# Antibody Fv variants against a DUF6922 domain-containing protein

The target was a DUF6922 domain-containing protein from the Patescibacteria group, possibly one domain of a longer chain. The site was mostly helical, with a hydrophobic patch beside polar and charged residues, and loops at its edges. All structures and binding outcomes here were computed rather than measured.

Target sequence: MQQKKIPQKLQSVLWSSGVRKLNSERDKNYIIHQILSYGGLDEILWLFEKYGASQIIKTFTTTAFKDYRKARFYFVKNILLNLEDRDMSELLYVKNIPRDIRP

Starting Fv: VH: EVQLVQSGAEVKKPGASVKVSCKASGYTFTDSWMHWVRQAPGQGLEWIGYIDPKDGFTTYARKFQGRVTMTADTSTSTVYMELSSLRSEDTAVYYCARARLSITDILDYWGQGTLVTVSS VL: DVQVTQSPSSLSASVGDRVTITCRSSQSVYKIGNYKFLSWYLHKPGKAPQLLIYEASTRASGVPDRFSGSGSGTDFTLTISSLQPEDFATYYCQQQRDGRITFGQGTKVEIK

Folding the sequences together gives this model.
Amino acid sequence: MQQKKIPQKLQSVLWSSGVRKLNSERDKNYIIHQILSYGGLDEILWLFEKYGASQIIKTFTTTAFKDYRKARFYFVKNILLNLEDRDMSELLYVKNIPRDIRP
Amino acid sequence: EVQLVQSGAEVKKPGASVKVSCKASGYTFTDSWMHWVRQAPGQGLEWIGYIDPKDGFTTYARKFQGRVTMTADTSTSTVYMELSSLRSEDTAVYYCARARLSITDILDYWGQGTLVTVSS
Amino acid sequence: DVQVTQSPSSLSASVGDRVTITCRSSQSVYKIGNYKFLSWYLHKPGKAPQLLIYEASTRASGVPDRFSGSGSGTDFTLTISSLQPEDFATYYCQQQRDGRITFGQGTKVEIK
Repeated sequence: MQQKKIPQKLQSVLWSSGVRKLNSERDKNYIIHQILSYGGLDEILWLFEKYGASQIIKTFTTTAFKDYRKARFYFVKNILLNLEDRDMSELLYVKNIPRDIRP
Repeated sequence: EVQLVQSGAEVKKPGASVKVSCKASGYTFTDSWMHWVRQAPGQGLEWIGYIDPKDGFTTYARKFQGRVTMTADTSTSTVYMELSSLRSEDTAVYYCARARLSITDILDYWGQGTLVTVSS
Repeated sequence: DVQVTQSPSSLSASVGDRVTITCRSSQSVYKIGNYKFLSWYLHKPGKAPQLLIYEASTRASGVPDRFSGSGSGTDFTLTISSLQPEDFATYYCQQQRDGRITFGQGTKVEIK
């Protein structure tokens, strides 16, 4: 198994650990959810190139992560991953503490 | 070297089930997802589904939902695909194919194929 | 539903010809997972399919440089710059949606 380094530029989104300490396989659920919840287009493109859509969907649907803003959760679910027909509990994903996102 | 070796050809009657095996070697079995793809005579490739052998997570093509079951045995590095309620239209060569290690939808190594014939 | 259509369904060509095959989604669907994640496979009768191109334009290991891929969004192209005798085969594109894979219907490249 060959693993590529996680780009240093992702540190601004992957703030719970130094990027050099992260392992793309061991930490994939954290990396996927963090980028789905907070990443911009470039970070999301990297995520799809790194893991593929099927792994991203598996992590999103089977390993709930309660740190999404409501609008972001539905963007990821319905627009990014095309899962609008999937019955998913918003309560398992959406955090009710507002996040301050610079405009 | 990566190898995927499938079980031998099968002849079945309509209404029966078939279980095809795919034994993997040359890599860490649980690091890659396994797909199944078939080709009926005169037809193109048709995707059936995949399994993550690490935990048994599966996704099946909508056409096969309810008729296909995929399982993995990590102790033998073998994936199985079982197709039930067989019809003549299920006559095909069935392939297993490994996903590329870091990207689950790119199929970089394929088994030799297993001919399943469904005839009355 | 997003369908994947290859064009042409078959063609006849001579050794040395430049061959172009296209793969198109039947509907435009905004989804990042479809942007450049298209693969091309070669399949000869009696043999297993073989990966040629992934991520639209990256050649798989051992694939000759006469094979090239391009495109994005809904339109993708496989080009064989100078057809060789071993290149007569059926070619398939592969795309995914919802974690499910779709193959194009295939393009048969025949001698002559």

Numbering runs sequentially along each chain. In the starting design, heavy-chain W33, D52, D55 and F57 gathered around target K58, while light-chain I32 lay against target L41, L45, F48 and L80. Each candidate was made from, and compared with, the incumbent, meaning the best design up to that point.

1. Our calculations indicated that heavy-chain D31M, I103L and T104P with light-chain E55K strongly favored complex formation. The pose shifted, and heavy-chain M31 and L103, whose predecessors only grazed the target, settled against target E25 and against target F48 and E49, respectively. Heavy-chain P104 and light-chain K55 had no steady partner. Elsewhere, heavy-chain R62 gained a salt bridge to target D85, and hydrogen bonds formed from heavy-chain D105 to target S54 and from light-chain Y30 to the target L80 backbone. Removing two acidic residues may have suited a site bearing glutamates, but no single mutation could be credited. All four were carried forward.

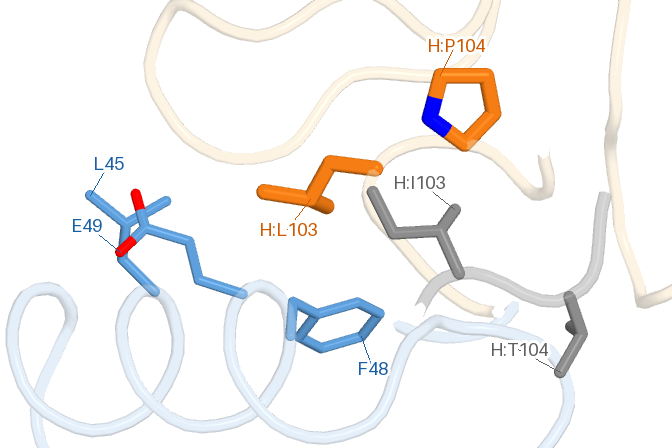
Heavy-chain I103L and T104P near target L45, F48 and E49, with old side chains in gray overlaid on the new pose, new ones in orange and target residues in blue. Here and below, any dashes link polar atoms that lie close in one sampled model; the description keeps to bonds found in a majority of the models.

2. With heavy-chain S102D, recognition of the target was predicted to deteriorate sharply. The serine, in CDR-H3, had lightly touched target F48, G52 and A53. The variant could not be placed reliably, so the cause was uncertain, though a carboxylate would probably be costly to bury against these uncharged residues.

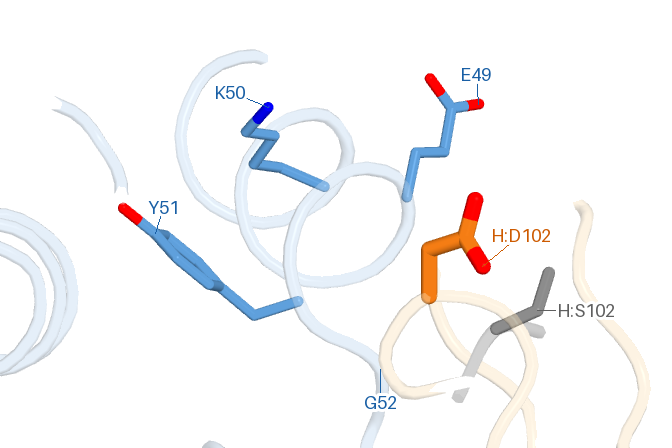
Heavy-chain S102D, overlaid on the incumbent's pose, near target E49, K50, Y51 and G52.

3. Compared with the incumbent, the candidate carrying heavy-chain L103D showed a loss of predicted affinity. Leucine had rested on target F48 and E49, whereas aspartate only brushed target Y51 and G52 in a shifted pose. An acid likely made a poor neighbor for an aromatic ring and a glutamate. A new salt bridge from light-chain K55 to target E49 did not make up the difference.

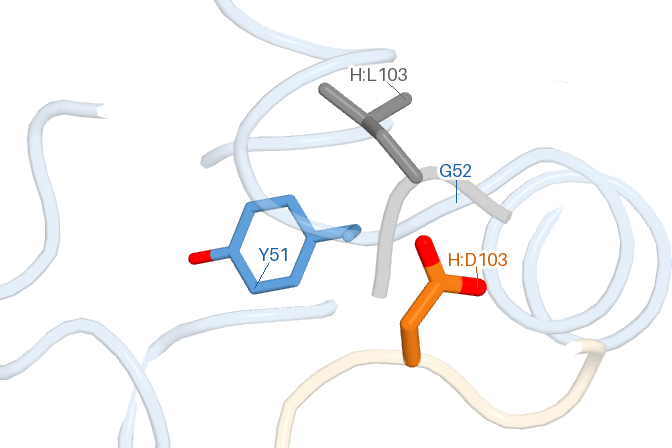
Heavy-chain L103D near target Y51 and G52, with the incumbent overlaid on the new pose.

4. Heavy-chain L103I: modelled binding improved over the incumbent. Isoleucine, the starting residue here, kept the leucine's contacts with target F48 and E49. Packing was added between heavy-chain Y50 and target S54, light-chain F37 and target F48, and light-chain D98 and target N82, so the β-branched side chain may have seated both chains better. This also suggested that the first candidate owed its gain to its other mutations. The variant became the incumbent.

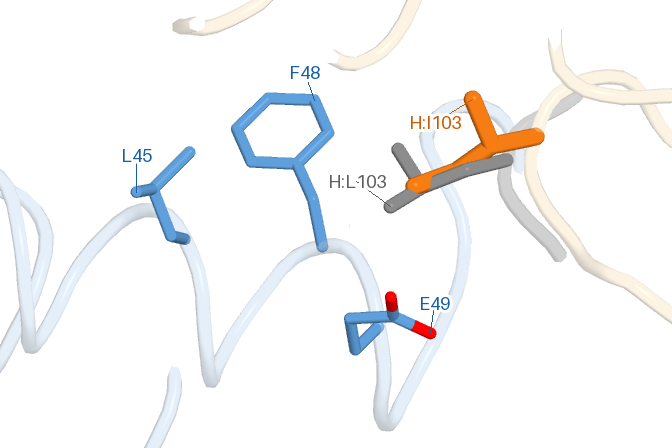
Heavy-chain L103I beside target L45, F48 and E49.

5. Heavy-chain W33F, F57V, L101P and I103F were predicted to leave the Fv a far poorer binder than the incumbent. The replaced residues had together covered target F48, E49, S54, Q55, K58 and T62. No dependable pose emerged, and the loss could not be divided among the four mutations.

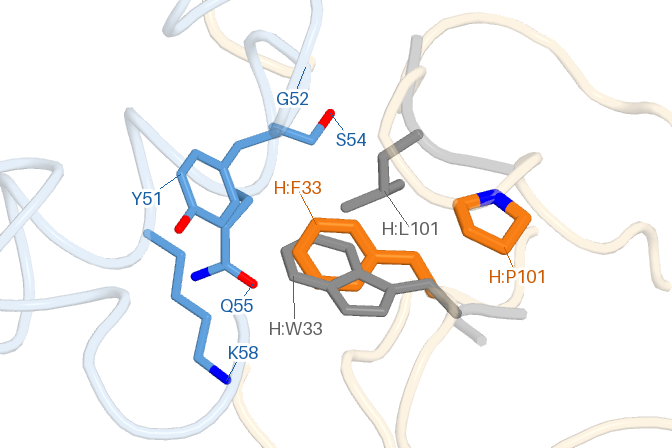
Heavy-chain W33F and L101P, overlaid on the incumbent's pose, near target S54, Q55 and K58.

6. Calculations indicated that heavy-chain W33F, F57E and I103P with light-chain K55E strongly disfavored complex formation. The Fv adopted a different pose, with heavy-chain P103 on target L92 and the other three new residues lacking steady contacts. The aromatic packing around target K58 was gone, as was the incumbent's salt bridge from light-chain K55 to target E49.

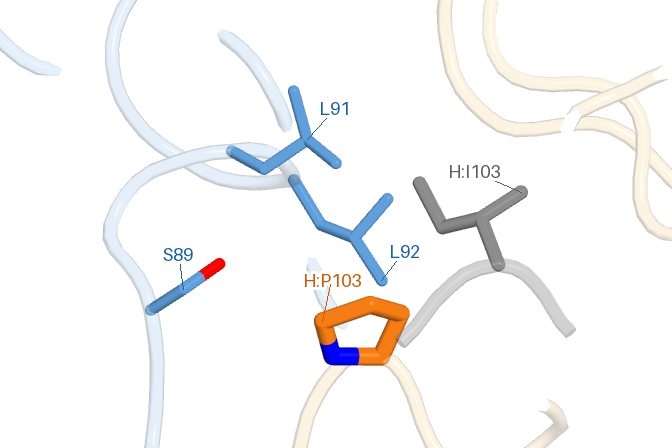
Heavy-chain I103P near target S89, L91 and L92, with the incumbent overlaid on the new pose.

7. With heavy-chain W33F and F57V plus light-chain G33F and D98S, recognition was expected to deteriorate. Light-chain F33 reached target L41, I44 and L45, and light-chain S98 hydrogen-bonded to the target N82 backbone. However, heavy-chain position 33 lost target K58, heavy-chain position 57 lost target T62, and light-chain I32 lost target L45. The new contacts apparently did not repay those surrendered.

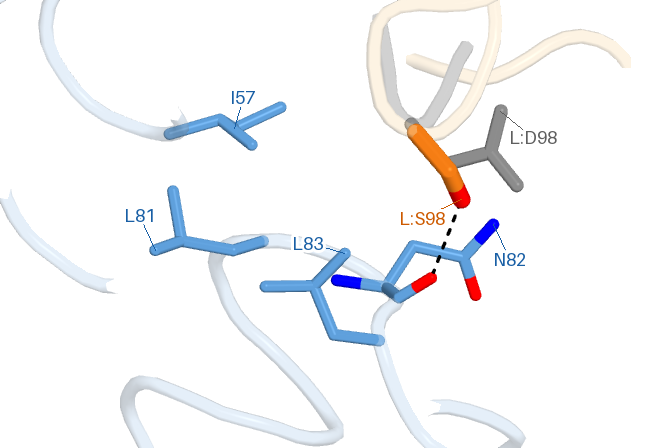
Light-chain D98S near target I57, L81, N82 and L83.

8. Relative to the incumbent, the candidate carrying light-chain G33E showed a large loss of computed affinity. Glycine had only skimmed target L45, while glutamate lay against target F48 and A53 in a shifted pose. Light-chain Y30 lost its hydrogen bond to target L80, and light-chain Y35 its packing on target E49. A charge on this nonpolar patch plausibly disturbed the fit of CDR-L1.

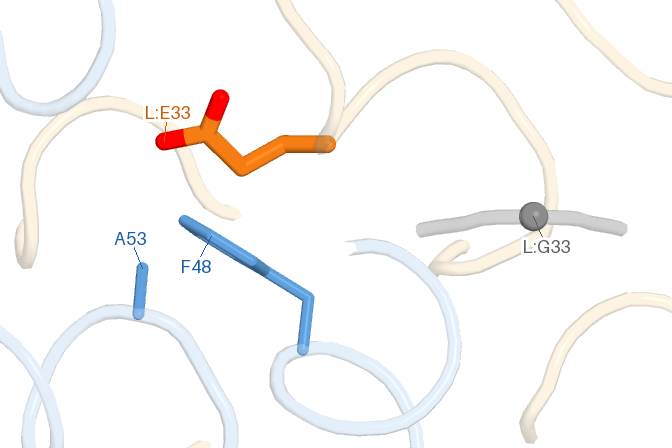
Light-chain G33E near target F48 and A53, with the incumbent overlaid on the new pose.

9. Heavy-chain W33Y: predicted binding fell far below the incumbent's. Tryptophan had spanned target S54, Q55 and K58. Tyrosine kept the first and hydrogen-bonded to the second but no longer covered the lysine, and heavy-chain L101 came off target Q55. The broad indole surface seemed to be worth more than an added hydrogen bond.

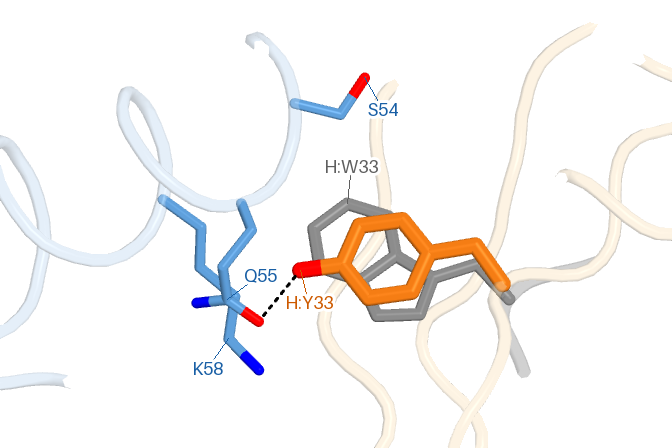
Heavy-chain W33Y beside target S54, Q55 and K58.

10. Heavy-chain F57V and D105F with light-chain Q96V and D98S were predicted to make a much poorer binder, for which no reliable pose was found. Heavy-chain D105 and light-chain Q96 had both hydrogen-bonded to target S54, which their nonpolar replacements' side chains could not do. That may have contributed, although residues contacting target K58, T62 and N82 changed too.

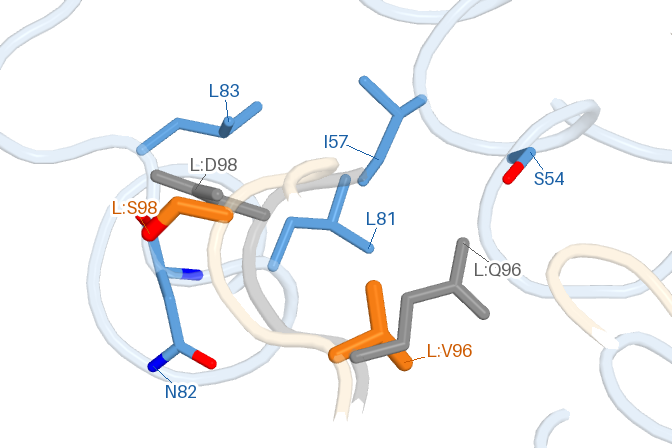
Light-chain D98S and Q96V, overlaid on the incumbent's pose, near target S54, I57 and N82.

11. In our calculations, heavy-chain F57V with light-chain K55E, R97Y and D98S strongly disfavored the complex. Light-chain Y97 and S98 both stayed in touch with target N82. Heavy-chain V57 retained target K58 but not T62, and light-chain E55 replaced the salt bridge to target E49 with a glancing contact between acids. These losses were plausible causes, though neither was isolated.

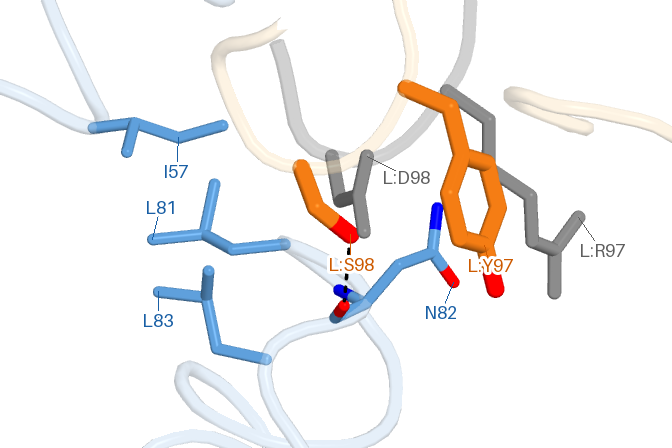
Light-chain D98S and R97Y near target I57, L81, N82 and L83.

12. With heavy-chain D52E, recognition was predicted to weaken. Glutamate preserved the salt bridge to target K58 and added packing against it, but heavy-chain K54 lost its salt bridge to target E25, and light-chain D98 left target N82. The extra methylene may have displaced neighboring residues, at a cost that outweighed moving heavy-chain K54 away from the like charge of target K28.

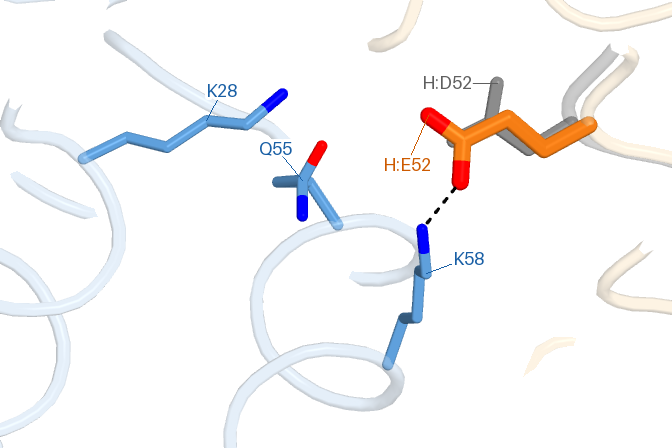
Heavy-chain D52E near target K28, Q55 and K58.

13. Against the incumbent, the candidate carrying heavy-chain F57A showed a large drop in predicted affinity. The ring had lain across target K58 and T62, a surface that a methyl group probably could not cover, and the variant had no trustworthy pose. This single mutation supported the inference that replacing the ring had also hurt the earlier combinations.

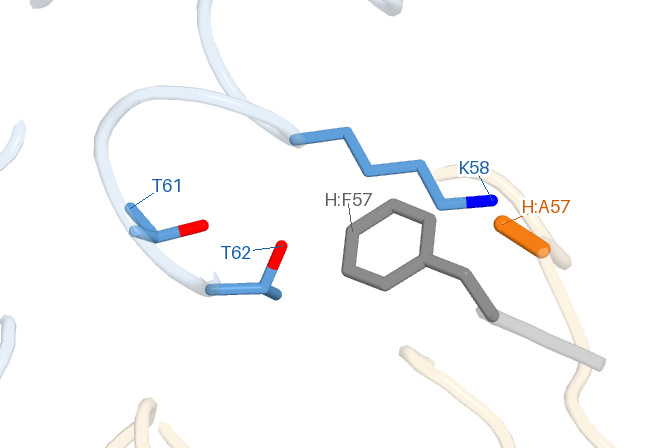
Heavy-chain F57A near target K58, T61 and T62.

14. Light-chain Y30H, I32L, F37T and R100E: computed binding deteriorated greatly. The first three positions had engaged target L45, F48, A53, L80 and N82. Light-chain R100 had sat near target R86, so reversing its charge might have eased repulsion, but any benefit was hidden in the combination. Without a credible pose, the cause stayed unresolved.

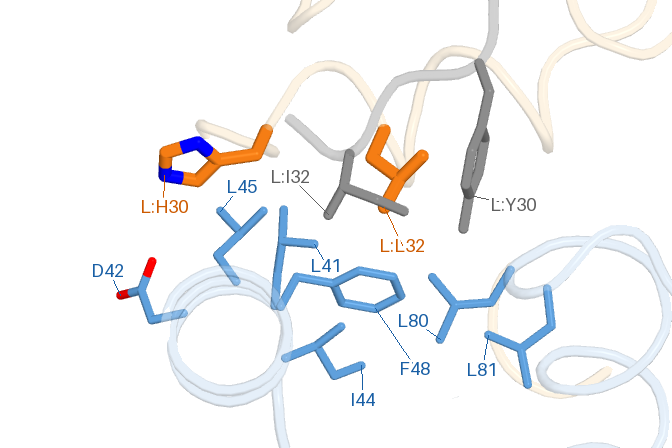
Light-chain I32L and Y30H near target L41, L45, F48 and L80.

15. Heavy-chain D105S with light-chain Y35Q, F37Y and R97N was predicted to leave a far weaker binder than the incumbent. Heavy-chain D105 had hydrogen-bonded to target S54, and light-chain Y35 to target E49 while also resting on target L45. Light-chain F37 had covered target F48 and A53, and light-chain R97 had met target N82. The variant's placement was too uncertain to show which change mattered.

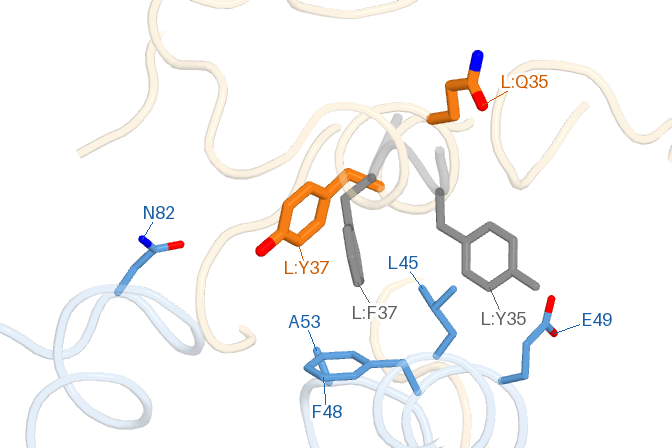
Light-chain F37Y and Y35Q, overlaid on the incumbent's pose, near target L45, F48, E49 and A53.

16. Our calculations indicated that heavy-chain L101N strongly disfavored complex formation. Leucine had pressed against target Q55, whereas asparagine only grazed target K50 and Y51. Since the two are fairly close in size, nonpolar surface was probably what counted, even against a polar partner.

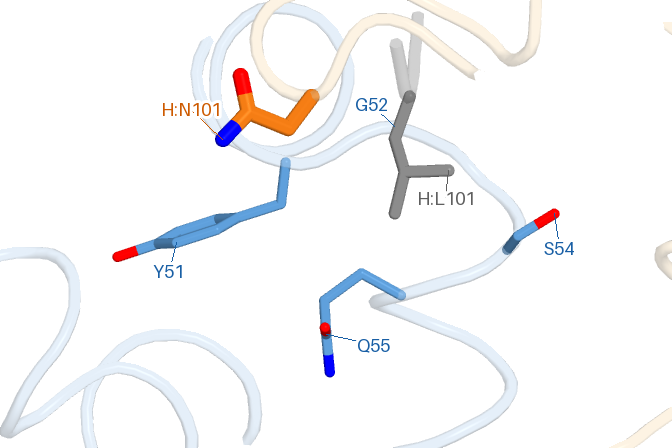
Heavy-chain L101N near target Y51, G52, S54 and Q55.

The best design overall was candidate 4, predicted to bind far better than the start, with moderate confidence in its modelled interface. It differed from the start by heavy-chain D31M and T104P and light-chain E55K.

Final Fv: VH: EVQLVQSGAEVKKPGASVKVSCKASGYTFTMSWMHWVRQAPGQGLEWIGYIDPKDGFTTYARKFQGRVTMTADTSTSTVYMELSSLRSEDTAVYYCARARLSIPDILDYWGQGTLVTVSS VL: DVQVTQSPSSLSASVGDRVTITCRSSQSVYKIGNYKFLSWYLHKPGKAPQLLIYKASTRASGVPDRFSGSGSGTDFTLTISSLQPEDFATYYCQQQRDGRITFGQGTKVEIK

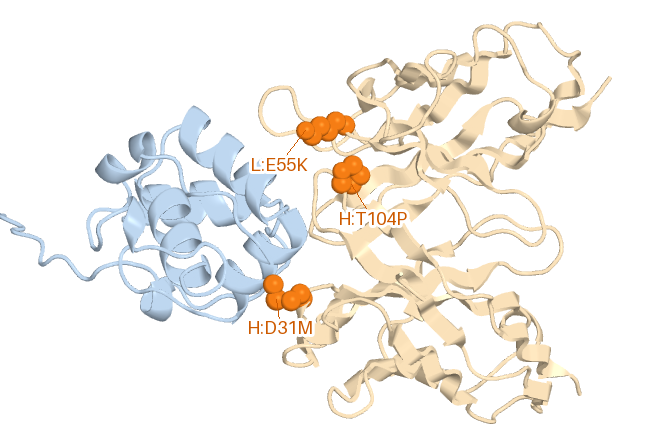
The whole final complex, with the target in pale blue, the Fv in pale orange and the side chains that differ from the start as orange spheres.

The predictions favored a binder that enclosed target K58 with large aromatics at heavy-chain 33 and 57 and acids at heavy-chain 52 and 55, with tryptophan preferred to tyrosine at 33 and aspartate to glutamate at 52. They also favored aliphatic side chains in CDR-H3: leucine at 101 against target Q55 and isoleucine at 103 against target F48 and E49.

Other preferences rested on contacts and combined mutations only. These included nonpolar or aromatic residues at light-chain 30, 32, 35 and 37 around target L45, F48 and L80, hydrogen-bonding groups at heavy-chain 105 and light-chain 96 for target S54, and heavy-chain M31 and P104 together with light-chain K55 opposite target E49. The predictions argued against acids at heavy-chain 102 and 103 or light-chain 33, against asparagine at heavy-chain 101, and against shrinking either aromatic beside target K58.